# Reading an antibody interface on a UPF0033 domain

The target is a UPF0033 domain-containing protein from Betaproteobacteria: MSEPHSDETLDVIGLNCPMPILRAKKALAAMEAGKILKVLATDKNAPDDFAAFCRQTGHQLLQVHNGEDGVMQMWVKHR

The starting binder is an antibody Fv: VH: DVQLQESGPGLVKPSQSLSLTCSVTGYSITSGDLWSWIRQFPGNKLEWMGYIFHKDRTGFNPSLKSRFSITRDTSKNQFFLKLNSVTTEDTATYYCTRESVLRAGEFFWGQGTSVTVSS VL: DIQLTQTTSSLSASLGDRVTISCRASQDIDSLINWYQQKPDGTVKLLIYYTSKLQSGVPSRFTASGSGRDYSLAISNLEQEDIATYFCQQDYNLSWTFGGGTKLEIK

Co-folded model of the target and the binder:
Amino acid sequence: MSEPHSDETLDVIGLNCPMPILRAKKALAAMEAGKILKVLATDKNAPDDFAAFCRQTGHQLLQVHNGEDGVMQMWVKHR
Amino acid sequence: DVQLQESGPGLVKPSQSLSLTCSVTGYSITSGDLWSWIRQFPGNKLEWMGYIFHKDRTGFNPSLKSRFSITRDTSKNQFFLKLNSVTTEDTATYYCTRESVLRAGEFFWGQGTSVTVSS
Amino acid sequence: DIQLTQTTSSLSASLGDRVTISCRASQDIDSLINWYQQKPDGTVKLLIYYTSKLQSGVPSRFTASGSGRDYSLAISNLEQEDIATYFCQQDYNLSWTFGGGTKLEIK
């Protein structure tokens, strides 16, 4: 399966709750509506946190991929 | 607008536990924002103590060495600090805070409550 | 932990002056810094977030800048209400840490 399109990448590998969310909030605030942020994270809480964050903000969590190296990839579309 | 107010005893004896309450008005603590305790020592040093987040997930400053816990009661719209085994070094003004997950720049502090740890 | 150093602990200036308060981090914090104003009564307000973004309701005579490890807050046209202690805070990683504060007095 090919990787989804992304316009920006946010590297939060090694950061723990709540830092991935706070960094994503900053990154998305600088992006236009409809643009897609790819997030790289290692905190096991990150998928749940991003699902809740997207529900609250109206952003869309397009896909979550759990890599074999322990790096999770998430694609967030700016509302 | 959102208001935060700290309350609790102003004096605690060494080796006992400190318990403080943050009462929130104008906003629901179930919102999934970050709710924290920050303290200010004599001499102005500020120290972040810990947070409570959605699904009651918590985190804390390692310097507190598991003495710290934070909980909330959504029916009362309050969240709480408990700090065990206090010493005079825990004498400080304690603030509760809220950081919005939705909007950048929404970061609110309570008015602060003074706590002295003394025999 | 990331140490923030505000080398000036106390600053005295005149009404109408411009002052600059510096904050240096022990490592690169990627422009993730906030500035707070603490009034003499203990009240704390956020002034600046994300290095240079002005909080709603804060006068435009407050500005801030920086990158990497070095950051500053500037206050122009000083007014009596600006008497306060100013703190920087890194929002880069846990544990969140603060500078030691700079107390501003008007002479």

The site consists of loop residues C17 and P18, a helical stretch from M19 to A29, and another from N45 to T57. Together they offer nonpolar surface (P18, M19, I21, L22, F53), positive charges (R23, K25, K26) and negative charges (D48, D49).

Binder residues are marked HC (heavy chain) or LC (light chain) and numbered sequentially along each chain, without an antibody numbering scheme. All structures and outcomes here are computational predictions about the interface, not measurements. Each variant is built on and compared with the current lead, initially the starting design.

## Around target Q56 and P18

How would binding shift if the binder took on HC L102->N + LC Y92->S?

Result: It would probably not shift. In CDR-H3, leucine packs against target Q56 and T57, while asparagine keeps only Q56. In CDR-L3, serine loses tyrosine's packing on target R23 but retains the backbone hydrogen bond. HC D33 also replaces HC S31 as a hydrogen-bond partner of target Q56, so gains may offset losses. The lead stays.

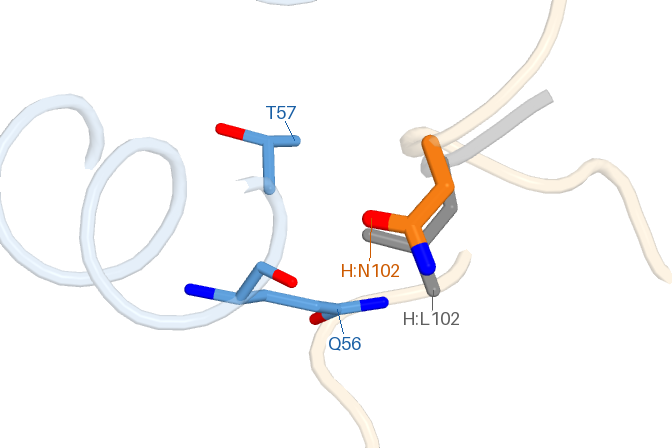
HC L102->N beside target Q56 and T57, with the old side chain gray, the new one orange and target residues blue. In every panel, a dashed line is a polar contact in that particular model; the discussion ignores those that don't recur across predictions.

Suppose someone swapped in HC L34->W + HC R57->V. Would that be an upgrade?

Result: No, a large predicted downgrade. In the lead, HC L34 of CDR-H1 rests on target P18 and L22, while HC R57 of CDR-H2 packs on target N45 and forms a salt bridge with D49. The variant cannot be placed confidently, so its contacts are unknown. Tryptophan may crowd the nonpolar patch, and valine cannot form a salt bridge, but the two effects are not separated.

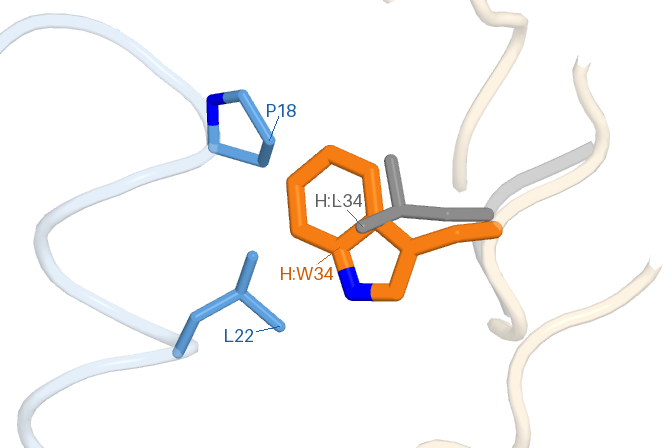
HC L34->W near target P18 and L22, with the variant laid onto the earlier design's pose.

Is the HC F53->R variant a gain or a loss for binding?

Result: Seemingly a loss, as modelled. This CDR-H2 phenylalanine covers target C17 and P18. Arginine trades that packing for a salt bridge with target D49. HC Y51 and HC H54 also lose packing, and HC E99 loses its salt bridge with target K25. Another charge at D49, already paired with HC R57, apparently cannot repay these losses.

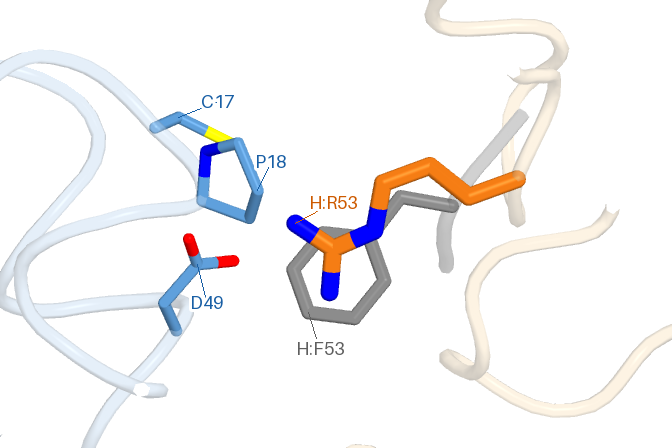
HC F53->R with target C17, P18 and D49.

## The light-chain edge and CDR-H1

Is the LC Y92->E variant predicted to be the better binder?

Result: No, predicted worse. Glutamate keeps the backbone hydrogen bond to target R23 and replaces tyrosine's packing with a salt bridge. Serine gave up the same packing in a pair with no net cost, so the ring's absence may not be the whole explanation. Stripping water from the new charge may cost more than the salt bridge returns.

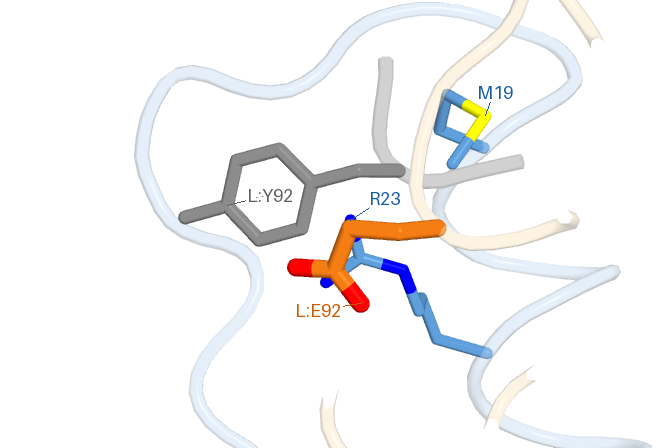
LC Y92->E with target M19 and R23.

How would binding respond to HC S31->Y?

Result: It would probably stay about the same. This CDR-H1 serine hydrogen-bonds to target Q56 through the backbone, whereas tyrosine only grazes Q56. The ring finds little to pack against, and the lost bond appears dispensable. The change is not kept.

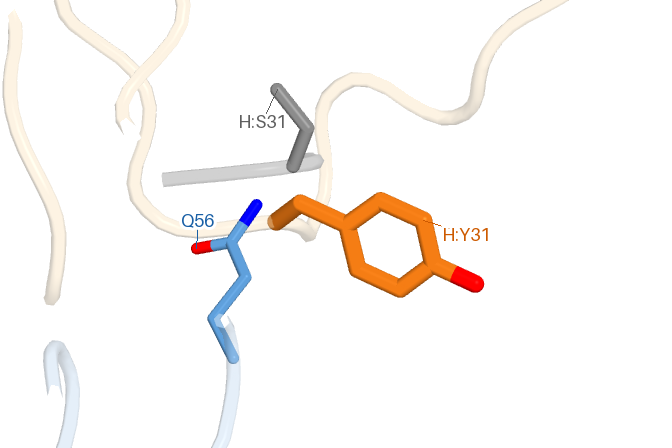
HC S31->Y near target Q56.

Suppose LC L94->W were swapped in. Would binding improve?

Result: No, the prediction is a downgrade. In CDR-L3, leucine packs on target P18 and M19. Tryptophan retains only M19, and nearby LC W96 loses its own contact with that methionine. The larger ring probably fits poorly and disturbs its neighbor.

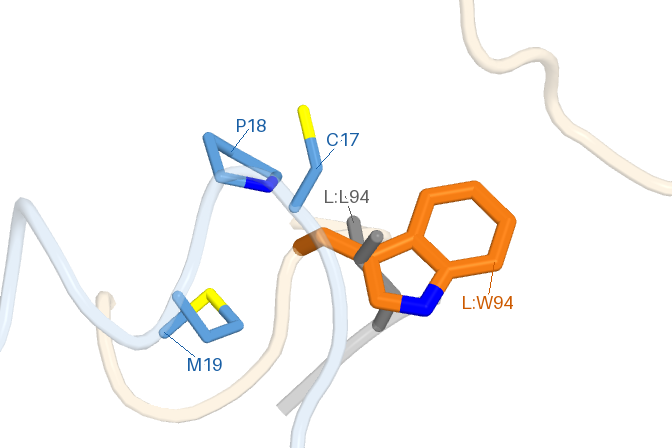
LC L94->W with target C17, P18 and M19.

Would you call LC S31->N a gain or a loss?

Result: Seemingly neither, a predicted wash. Both serine and asparagine sit at the fringe of target K26. Exchanging small polar residues at this CDR-L1 position creates no substantial contact, and the starting design remains the lead.

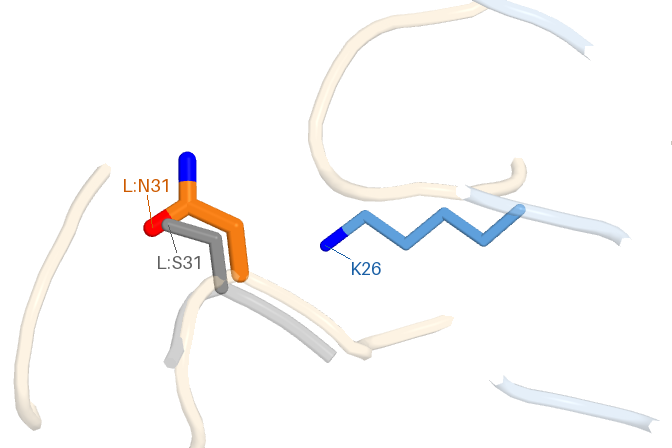
LC S31->N near target K26.

## Along the target's D49 to Q56 face

Is HC G32->I predicted to make the better binder?

Result: Yes, predicted better. Glycine in CDR-H1 has no side chain and hardly reaches target Q56. Isoleucine packs against target D49, A52, F53 and Q56, and its backbone takes over the hydrogen bond to Q56 from HC S31. Elsewhere, LC D30 gains a salt bridge with target K26, while HC Y51 and LC W96 lose some packing. The branched nonpolar side chain probably helps by filling vacant space against the helix. This variant becomes the current lead.

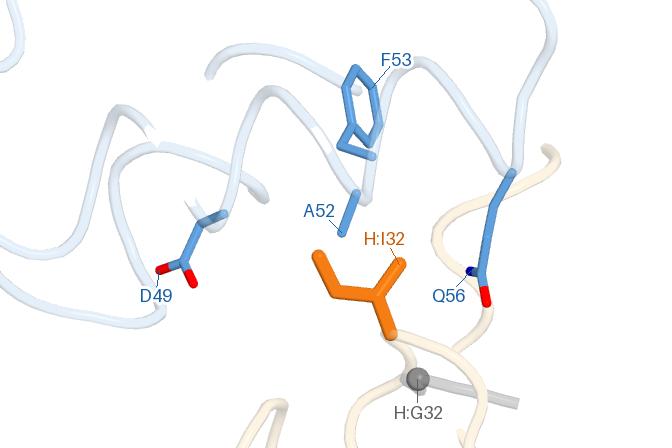
HC G32->I with target D49, A52, F53 and Q56.

How would binding shift with HC R57->I?

Result: It would likely weaken. In the current lead, arginine packs on target C17 and N45 and pairs with D49. Isoleucine keeps only C17, and LC W96 loses contact with target M19. A new hydrogen bond from HC D33 to target Q56 does not make up the difference. This position seems to need arginine's reach and charge, which also fits the earlier valine variant.

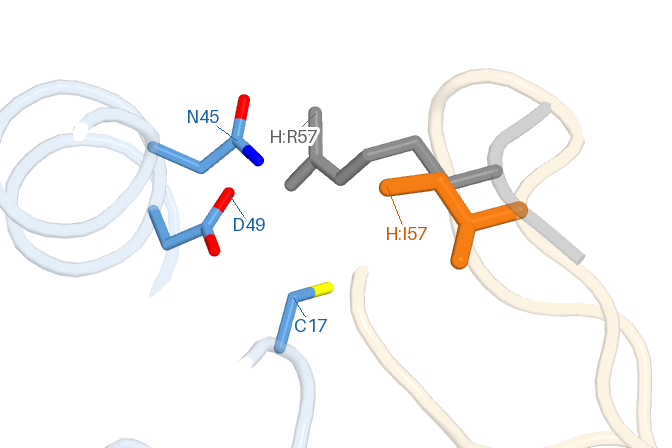
HC R57->I with target C17, N45 and D49.

Suppose the binder carried HC L102->S + LC N93->S. Would that be an upgrade?

Result: Yes, a predicted upgrade. HC S102 exchanges leucine's packing on target Q56 and T57 for a hydrogen bond to Q56. In CDR-L3, LC N93 brushes target M19 and R23, and serine brushes only M19. HC D33 gains a hydrogen bond to target Q56 and HC H54 packs on target D48, while LC D30 loses its salt bridge and LC L94 leaves target P18.

Direct hydrogen bonding may suit the glutamine's amide, and the earlier asparagine at HC 102 made no such bond. Neither change is tested alone, however, so the credit belongs to the pair. Both join HC I32 in the current lead.

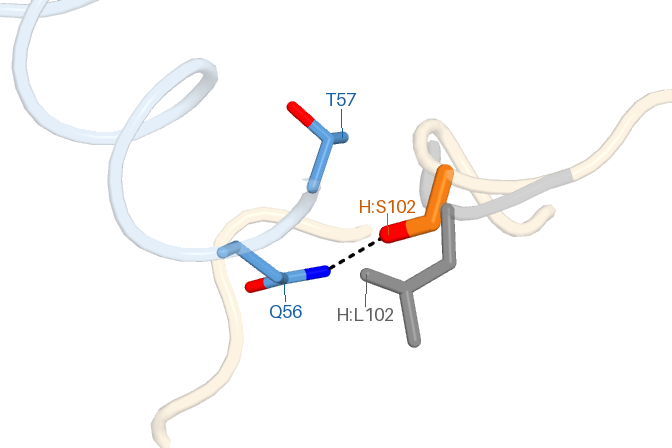
HC L102->S beside target Q56 and T57.

## Around the target's I21 to K26 stretch

Is HC V101->M + HC R103->Y a gain or a loss?

Result: The prediction suggests neither. In CDR-H3, valine packs on target I21 and F53, and methionine extends that contact to L22. HC F53, however, loses target I21. At HC 103, arginine only skims target K25, and tyrosine skims K25 and R79. Packing seems to be redistributed more than improved, and the lead stays.

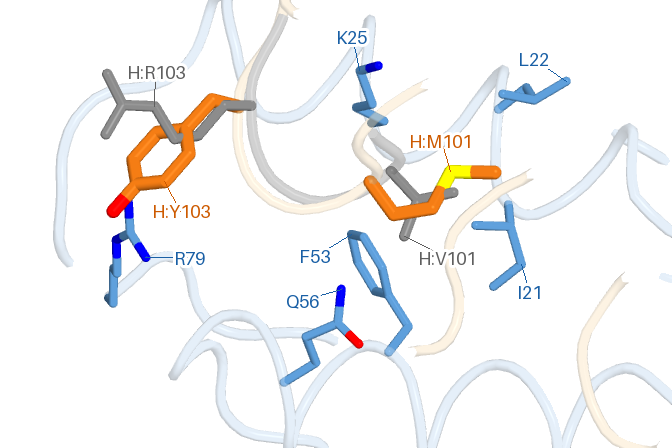
HC V101->M + HC R103->Y with target I21, L22, K25, F53, Q56 and R79.

Is the HC V101->M + LC L32->D variant predicted to bind better?

Result: No, predicted comparable. Methionine here gains target L22 but gives up target F53. In CDR-L1, leucine packs on target R23 and K26, while aspartate keeps only K26 and forms a salt bridge with it, as does LC D30. The charges are complementary, but lost packing and the cost of shedding water may cancel the benefit.

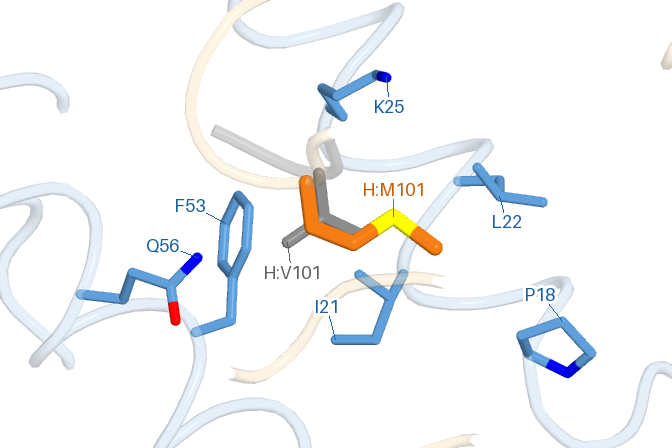
HC V101->M with target P18, I21, L22, K25, F53 and Q56.

How would binding shift if the binder took on HC R103->Y + LC W96->F?

Result: It would probably hold steady. HC 103 remains peripheral, with tyrosine again just reaching target K25 and R79. In CDR-L3, tryptophan packs on target M19 and L22, and the smaller phenylalanine retains M19 alone. That reduced coverage appears tolerable in this pair.

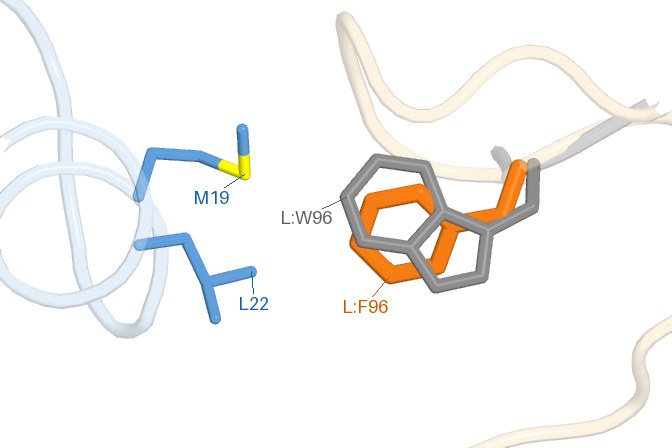
LC W96->F with target M19 and L22.

Suppose someone introduced HC S31->L + LC L32->D. Would that be an upgrade?

Result: No, more of a wash by prediction. HC S31 scarcely meets target Q56 in the current lead, and leucine adds packing there. Aspartate again exchanges packing on target R23 for a salt bridge with K26. HC H54 loses target D48, and the new contacts bring no net advantage.

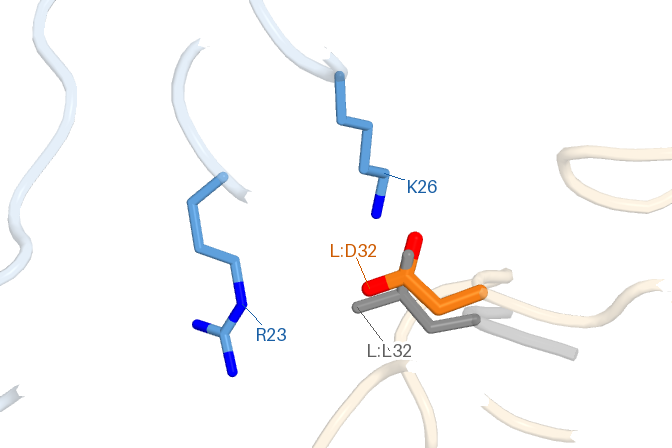
LC L32->D with target R23 and K26.

Would HC S31->L + HC R103->Y count as a gain or a loss?

Result: Seemingly neither, as computed. Leucine again packs on target Q56, which serine only grazes, and tyrosine, like arginine, stays at the margin of target K25. HC H54 again loses target D48. Both changed positions probably lie too near the rim to contribute much.

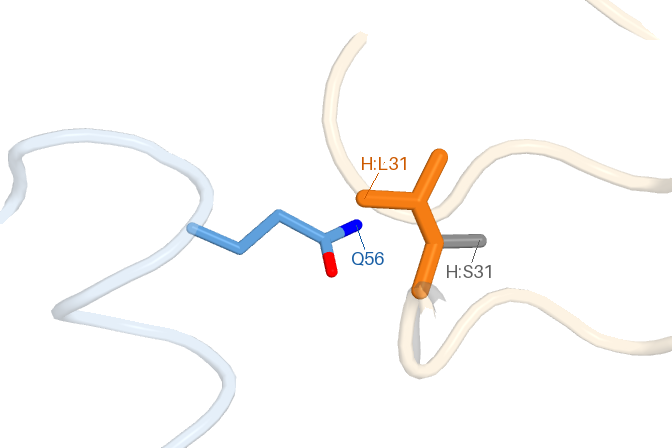
HC S31->L beside target Q56.

Is HC V101->M on its own predicted to give the better binder?

Result: No, predicted comparable. Methionine keeps target I21 and trades target F53 for L22, while HC F53 loses target I21 and HC H54 loses target D48. Either nonpolar side chain appears to serve this patch, so valine stays.

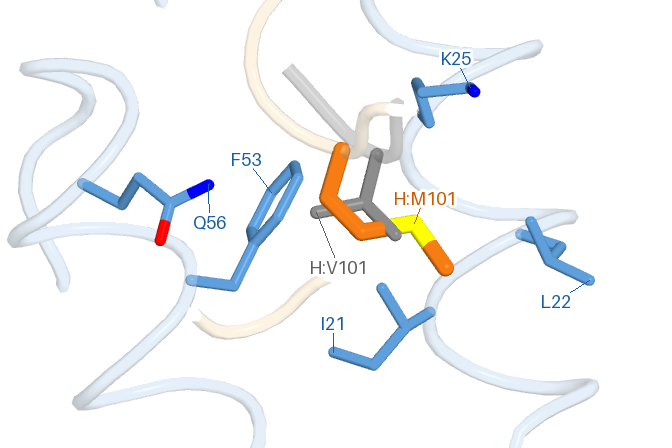
HC V101->M with target I21, L22, K25, F53 and Q56.

## What this target wants

The best design carries HC G32->I + HC L102->S + LC N93->S. It is predicted to bind far better than the start, with a confidently modelled interface.

Its sequence is: VH: DVQLQESGPGLVKPSQSLSLTCSVTGYSITSIDLWSWIRQFPGNKLEWMGYIFHKDRTGFNPSLKSRFSITRDTSKNQFFLKLNSVTTEDTATYYCTRESVSRAGEFFWGQGTSVTVSS VL: DIQLTQTTSSLSASLGDRVTISCRASQDIDSLINWYQQKPDGTVKLLIYYTSKLQSGVPSRFTASGSGRDYSLAISNLEQEDIATYFCQQDYSLSWTFGGGTKLEIK

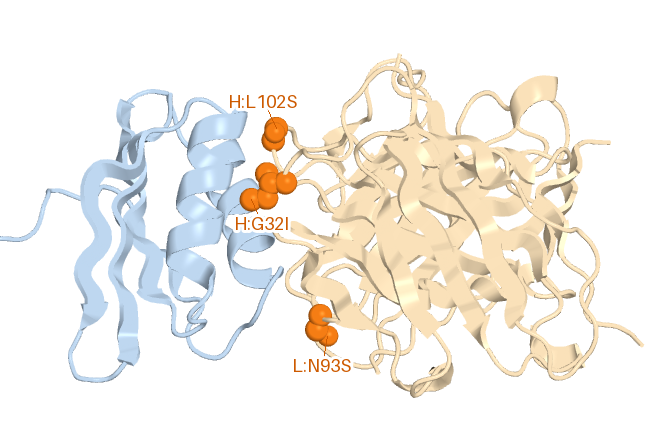
The whole final complex, with the target pale blue, the binder pale orange and side chains that differ from the start as orange spheres.

The predictions favor a well-fitted nonpolar center. HC I32, the only change shown to help by itself, lies against target A52 and F53 and their neighbors. HC F53 covers target C17, P18 and I21, while HC L34, HC V101 and LC W96 cover the surface around target P18, M19, I21 and L22.

Around that center, they favor polar partners with the right reach. HC R57 pairs with target D49, and target Q56 takes hydrogen bonds from HC D33, HC S102 and the HC I32 backbone. HC K55 and HC E99 form salt bridges with target D48 and K25, and HC Y51 and HC H54 hydrogen-bond to target C17 and D49, though none of these four is varied. LC L32, Y50 and Y92 pack along target R23 and K26.

The predictions argue against trading packing for charge at HC F53 or LC Y92, replacing HC R57 with a shorter nonpolar residue, and putting tryptophan at LC 94. Tryptophan at HC 34 is suspect, but appears only alongside the loss of HC R57. The changes tried at the rim positions HC 31, HC 103 and LC 31 make little predicted difference.